A lysine stood out in the binding site on the putative toxin MJ0142 from Methanocaldococcus jannaschii, because two helices and a loop of the starting 94-residue minibinder converged on it. All structures and outcomes described here were computed, and none was measured in a laboratory.

Target sequence: MRLKIMELRYKRELEKLIEKAEKSLEASENLYNSEFYDFAVSRIYYSMFYCVKALLLTKEINPKKHSGVLKMFAKEFIKTNELDVELFEYINEAYNYRQTADYDATIEIKKEEAEYLLHKGHIFLNKTKKYLISKNILKGENDNTKS

Starting binder: MSVEEAMKDLDEENIRWILQYLMYEFDNAVDDSDEFDPEEERLVPEFLRAAFKLFVLIRKLRKDPGSEELKEQIRAQIREVLRVIDELAAHKAQ

Here is the predicted structure of the unmutated complex.
């Protein structure tokens, strides 16, 4: 009984992180379409960030800093070949674009960069969900749940 | 294969090999735990920034595969990533 309740709590937290990732990506598309590219890139990064937090949660890892999140993602999922190195490329690019825009108001994110990252954000989210489903952590095709 | 040999011909196979090699070397150079380490906190962002510059250059090369200028920039940036990894490794060895 206790272990089932603890597993359900962790499952709910992971599902909440994926929901946040989905909502962040939806917001980024709206911001992109309104030509707010800096804001769109920030939301794309947070979509990827929530995906990685969900992945690290499956290993009970919760770094305090964004750079620590990227470090542990690389060590736990990329070095092990559980996920492809291009996912590290995508979140690292989003991280660095966000860092630059947050610290230097004179730097503008161009449409091409935001468009690239938006496309990669969708790939990142889909591959994260596929991985979690393949590990029986998220429910997917087996549930036949319709929206 | 060595990283220097892979850098001679920057095709997709060798680029993928180099990226995997850099991730492996980074993993060896940093602590396995997520515990606070002030020097890692300084150097890990430097690695991330150097790797980001490399990813941007690789993306540019894919759009202009014959550019010897981009290839030389990529080789230099790979060496810069390795330099930061070496700093991390030197710290860990202390």
């Amino acid at each position: 009984m206790r272990l089932k309740i603890m597993e359900l709590r962790y499952k709910r937290e992971l599902e909440k992180l994926i929901e946040k990732a989905e909502k962040s990506l939806e917001a980024s598309e709206n911001l992109y379409n309104s030509e707010f590219y800096d804001f769109a890139v920030s939301r794309i990064y947070y979509s990827m960030f929530y995906c990685v937090k969900a992945l690290l949660l499956t290993k009970e890892i919760n770094p305090k800093k964004h750079s620590g999140v990227l470090k542990m993602f690389a060590k736990e999922f990329i070095k092990t070949n559980e996920l492809d190195v291009e996912l590290f490329e995508y979140i690292n690019e989003a991280y660095n674009y966000r860092q630059t825009a947050d610290y230097d108001a004179t730097i503008e994110i161009k449409k091409e960069e935001a468009e690239y990252l938006l496309h990669k954000g969708h790939i990142f989210l889909n591959k994260t969900k596929k991985y979690l489903i393949s590990k029986n952590i998220l429910k997917g095709e087996n549930d036949n749940t319709k929206s | 294969m060595s990283v220097e040999e892979a850098m001679k011909d920057l095709d997709e196979e060798n680029i993928r090999w180099i990226l995997q090699y850099l991730m492996y070397e980074f993993d060896n150079a940093v602590d396995d735990s997520d515990e606070f380490d002030p020097e890692e906190e300084r150097l890990v962002p430097e690695f991330l920034r150097a790797a980001f510059k490399l990813f941007v250059l690789i993306r540019k090369l894919r759009k202009d595969p014959g550019s010897e200028e981009l290839k030389e920039q990529i080789r230099a940036q790979i060496r810069e990533v390795l330099r930061v990894i070496d700093e991390l490794a030197a710290h860990k060895a202390q």

That lysine was the target's Lys71. Each variant was built from and compared with the best design so far, called the parent.

The first variant combined D34F and L48T. The binder's loop residue Asp34 had rested on the target's Met72, while Leu48, in helix 3, had lain against target residues Ser67, Leu70, Phe88, Asn92 and Tyr95. The variant was predicted to bind far less strongly and was dropped. It could not be placed reliably on the target. A small, polar threonine probably filled leucine's space poorly, although either edit could have been responsible.

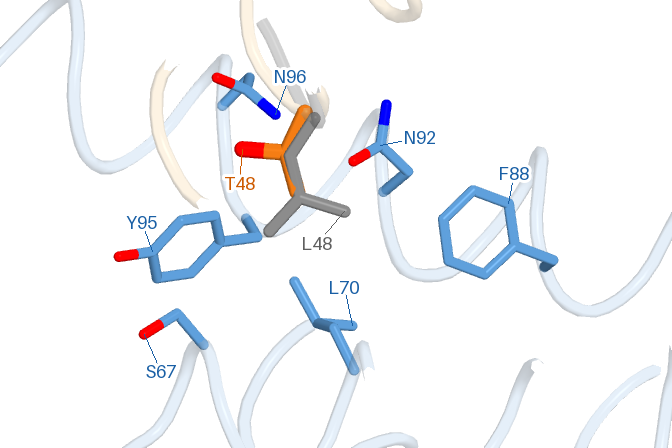
L48T near the target's Leu70, Phe88, Asn92 and Tyr95, with the old side chain gray, the new one orange and target residues blue. Only one of the repeated predictions is pictured each time, with dashes for its possible hydrogen bonds; only those that persist from model to model count as bonds in the text.

Next came P45Y and A51T in helix 3, where proline had touched the target's Ser67 and alanine had grazed its Asn92. Carrying both, the binder improved in predicted binding and became the parent. Tyr45 met the target's Ser67 and Tyr95 and hydrogen-bonded to the Ser67 backbone, while Thr51 hydrogen-bonded to Asn92. Either these bonds or the removal of a helical proline may have helped.

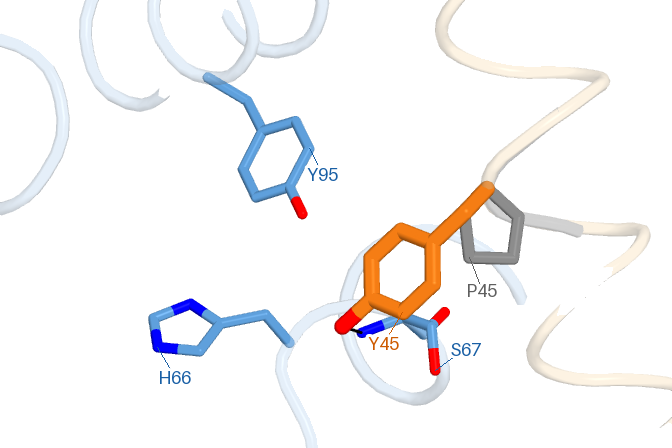
P45Y beside the target's His66, Ser67 and Tyr95.

D31S replaced a loop aspartate that had made a backbone hydrogen bond to the target's Lys71. Modelled binding improved slightly, and the edit was kept. Ser31 retained that bond and added another to the same lysine, suggesting that a well-placed hydroxyl served better here than a negative charge.

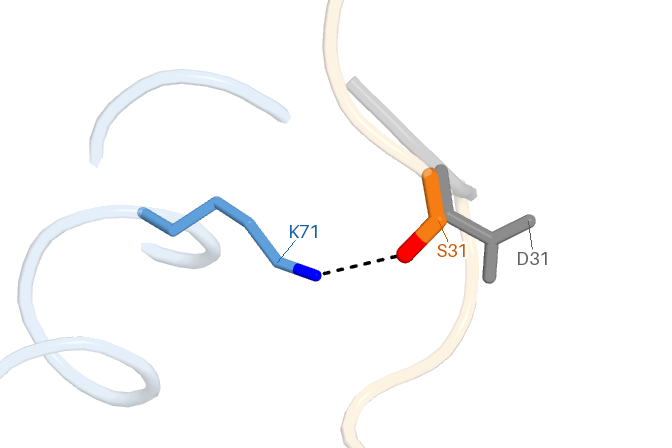
D31S beside the target's Lys71.

F26D was paired with D34E. Phe26, in binder helix 2, had covered the target's Lys71 and Ala74, and Asp34 had touched its Ile61 and Met72. This variant was expected to bind far more weakly and was discarded. No dependable pose emerged. Exchanging a packed aromatic ring for a charge was a plausible cause, though this pair alone could not establish it.

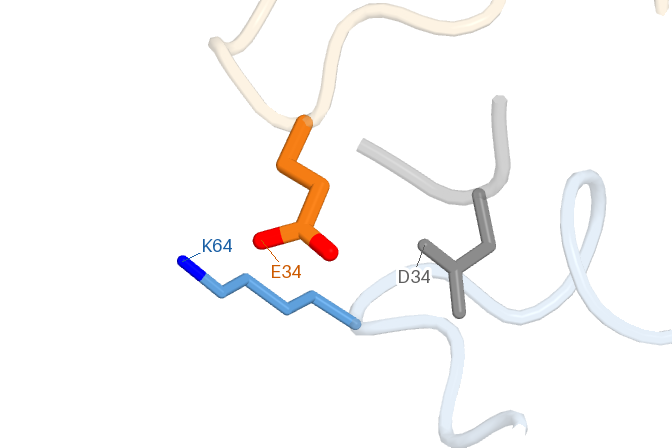
D34E near the target's Lys64, with the old binder laid onto the new pose.

R16H and V30T followed. Arg16, in binder helix 2, had formed a salt bridge with the target's Glu86, and the loop's Val30 had leaned on target Lys71 and Lys75. With these edits the binder was slightly improved in predicted binding, and both were carried forward. His16 only brushed the target's Val85, but Thr30 made two hydrogen bonds to Lys75, one through the backbone. These may have outweighed the lost salt bridge.

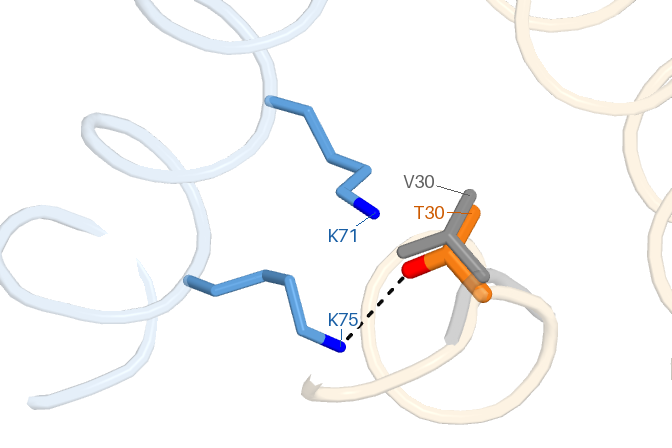
V30T beside the target's Lys71 and Lys75.

Y45K replaced the helix 3 tyrosine that had lain against the target's Ser67 and Tyr95. Computed binding improved, making this the new parent. Lys45 kept only the Ser67 contact, while the binder's loop shifted, bringing Asp34 onto target Ile61 and Met72 and moving Phe36 from target Lys65 to Ser67. A flexible side chain perhaps let the loop settle, since lysine's own contacts did not explain the gain.

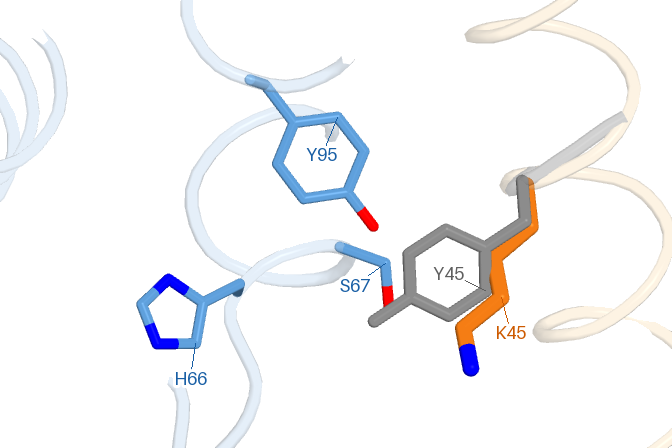
Y45K beside the target's His66, Ser67 and Tyr95.

R59M, further along helix 3, replaced an arginine that had salt-bridged to the target's Glu93, hydrogen-bonded to its Tyr97 and rested on its Tyr116. The variant was predicted to bind less strongly, so arginine stayed. Methionine preserved only the Tyr116 contact, which suggested that the charged, hydrogen-bonding tip mattered.

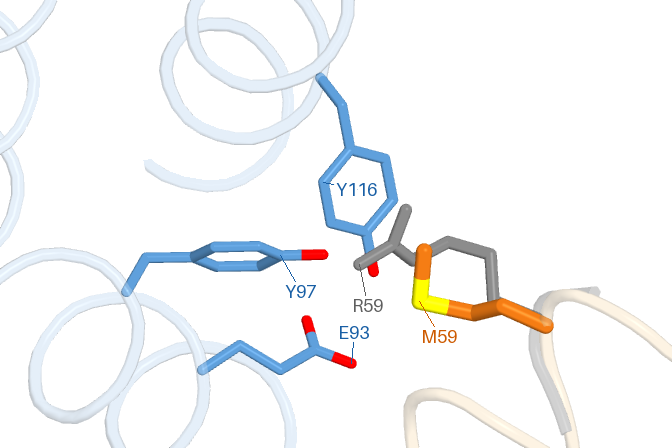
R59M among the target's Glu93, Tyr97 and Tyr116.

V44H and R49T also lay in helix 3, where valine had pressed on the target's Lys71 and arginine had skimmed its Asn96 and Thr100. Carrying them, the binder was impaired in modelled binding, and neither was kept. His44 still met Lys71 and Thr49 grazed Asn96, but the binder's Met23, Asp34 and Phe36 each lost a contact. The pair may have disturbed the overall fit.

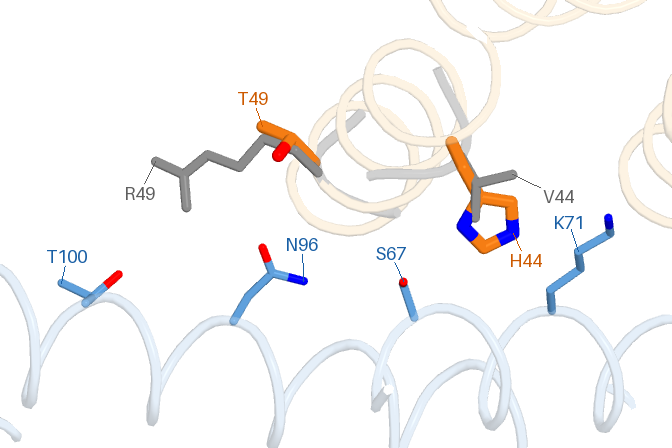
V44H and R49T near the target's Ser67, Lys71, Asn96 and Thr100.

E41D shortened a helix 3 glutamate that had lain along the target's Lys65 in a salt bridge. Predicted binding persisted essentially unchanged, and the parent stood. Asp41 hydrogen-bonded to the target's Ser67 instead, so one polar contact apparently offset another.

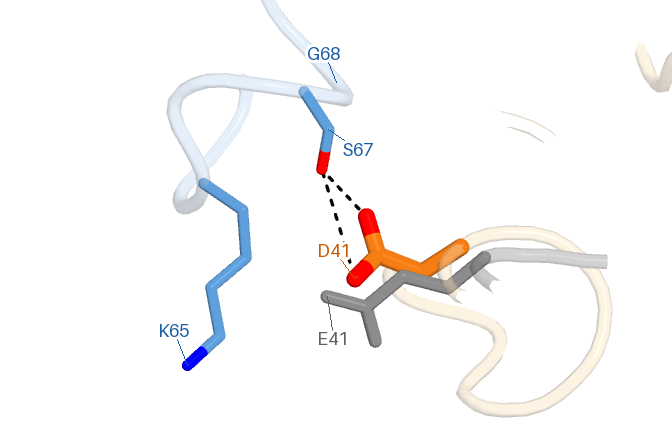
E41D beside the target's Lys65, Ser67 and Gly68.

M23V was combined with T51A. Met23, in binder helix 2, had spanned the target's Ala74, Ile78, Val85 and Phe88, and Thr51 had hydrogen-bonded to its Asn92. The variant was expected to bind about as strongly as the parent and was not adopted. Val23 no longer reached Ala74, and Ala51 lost the hydrogen bond. New bonds from the binder's His16 and Tyr24 possibly compensated.

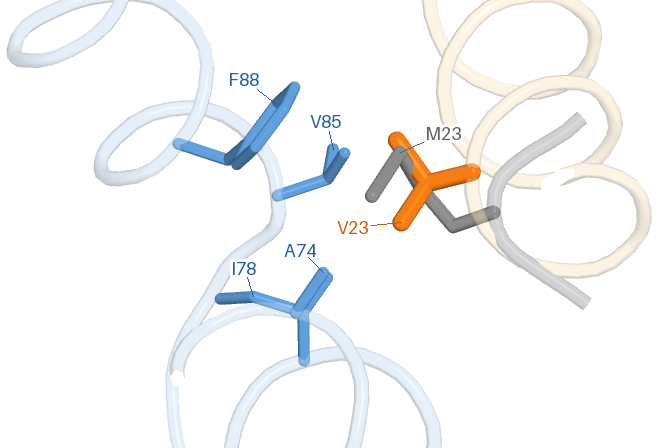
M23V among the target's Ala74, Ile78, Val85 and Phe88.

T51A was then paired with D34E. Threonine had bonded to the target's Asn92, while the loop aspartate had touched its Ile61, Pro63 and Met72 and hydrogen-bonded to its Asn62 backbone. The binder was about unchanged in computed binding, and the parent remained. Glu34 kept the Ile61 and Asn62 contacts, and Ala51 scarcely reached Asn92. This tolerance of glutamate, although in a different background, pointed to F26D as the likelier cause of the large loss when it accompanied D34E.

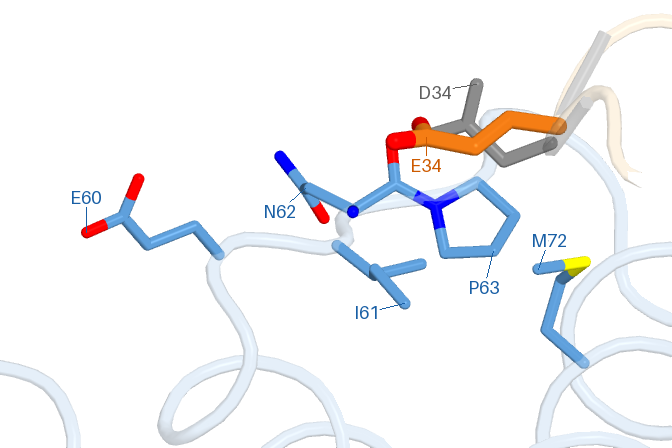
D34E near the target's Ile61, Asn62, Pro63 and Met72.

M23V was also made alone, removing methionine from the target's hydrophobic patch of Ala74, Ile78, Val85 and Phe88. Predicted binding deteriorated, and methionine was retained. Val23 touched target Ile78, Lys79 and Phe88 but missed Ala74 and Val85, so it was probably too short to span the patch. The contacts did not explain why it had been tolerated alongside T51A.

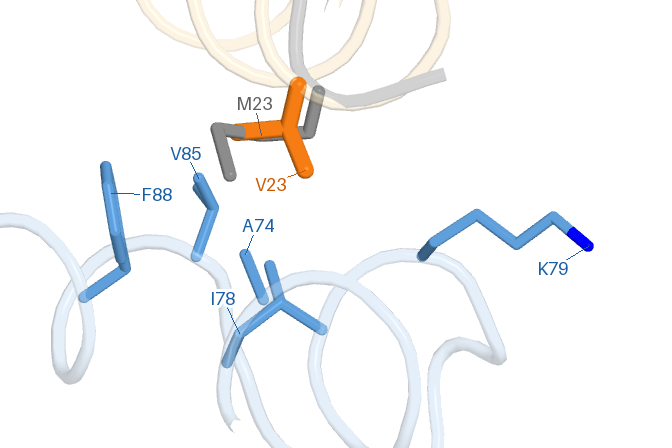
M23V with the target's Ala74, Ile78, Lys79, Val85 and Phe88.

E41Y and F55R changed helix 3, where glutamate had paired with the target's Lys65 and phenylalanine had covered its Phe88, Glu89, Asn92 and Glu93. The variant was predicted to bind far less strongly and was set aside. Its position on the target was uncertain. Arginine may have been a poor substitute for the ring despite the nearby glutamates, but neither edit was tested alone.

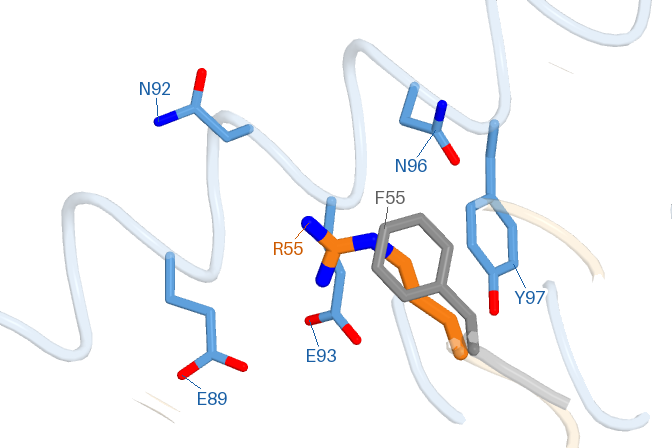
F55R near the target's Glu89, Asn92 and Glu93, with the old binder laid onto the new pose.

V56Y enlarged a helix 3 valine that had only just reached the target's Glu93 and Tyr97. Carrying it, the binder was about unchanged in predicted binding, and the edit was not kept. Tyr56 merely grazed Tyr97, as might be expected at the rim of the interface.

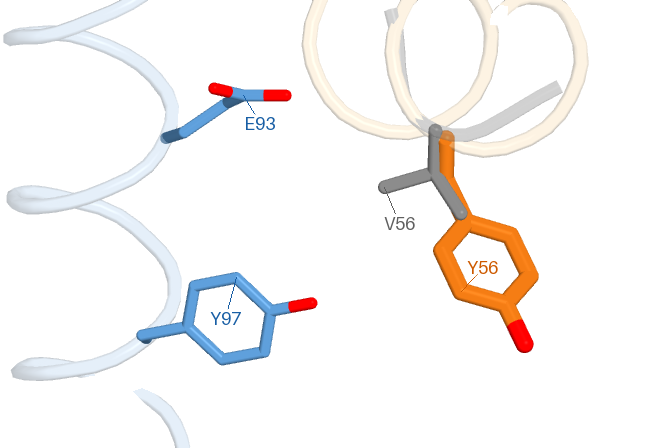
V56Y beside the target's Glu93 and Tyr97.

V56R put a charge in place of that valine, with its faint contacts to target Glu93 and Tyr97. Modelled binding stayed much the same, and so the parent was retained. Arg56 hydrogen-bonded to Tyr97 while the binder's Arg59 lost its own bond there, possibly an even exchange. New salt bridges elsewhere brought no evident benefit.

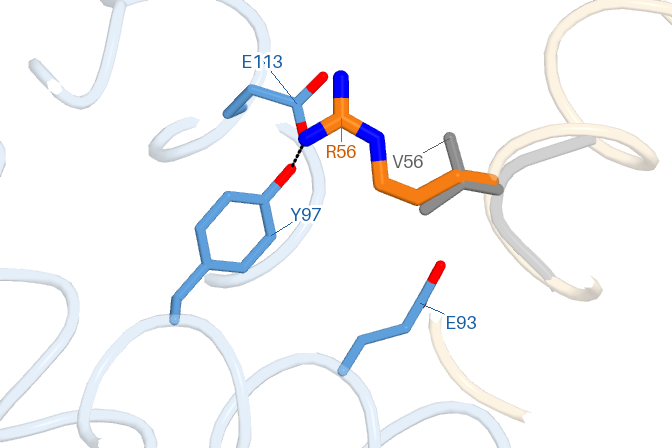
V56R beside the target's Glu93, Tyr97 and Glu113.

The best design overall carried R16H, V30T, D31S, P45K and A51T, and was predicted to bind far better than the start.

Final binder: MSVEEAMKDLDEENIHWILQYLMYEFDNATSDSDEFDPEEERLVKEFLRATFKLFVLIRKLRKDPGSEELKEQIRAQIREVLRVIDELAAHKAQ

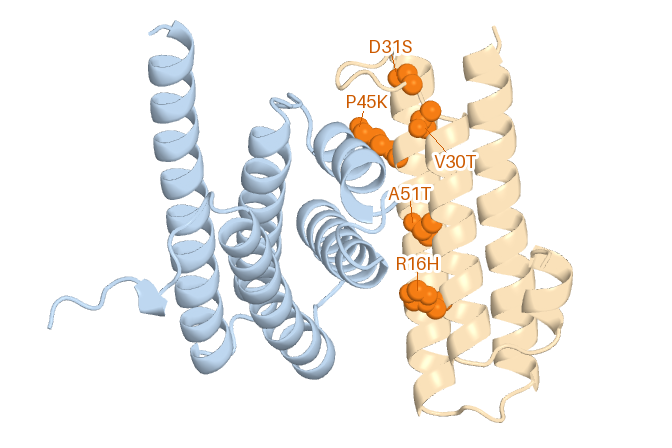
The final complex, with the target pale blue, the binder pale orange and the side chains that differ from the start as orange spheres.

The predictions favored a hydrophobic centre built from the binder's Met23, Phe26, Leu48 and Phe55, set against the target surface around Leu70, Ala74, Ile78 and Phe88. A long nonpolar side chain suited position 23, while the case for leucine at 48 and aromatic rings at 26 and 55 rested on paired edits. Around this centre they favored small hydroxyl-bearing residues at 30 and 31, facing the target's Lys75 and Lys71 alongside the binder's acidic Asp27, Asp32 and Glu40, though only Ser31 was tested alone. They also preferred lysine to tyrosine at 45, and arginine at 59 opposite the target's Glu93 and Tyr97. Binder positions 34 and 41 accepted either acidic residue, and 56 tolerated larger side chains. The changes to avoid, by these predictions, were shortening the central side chains, making them polar or charged, removing the charge at 59, and combining V44H with R49T.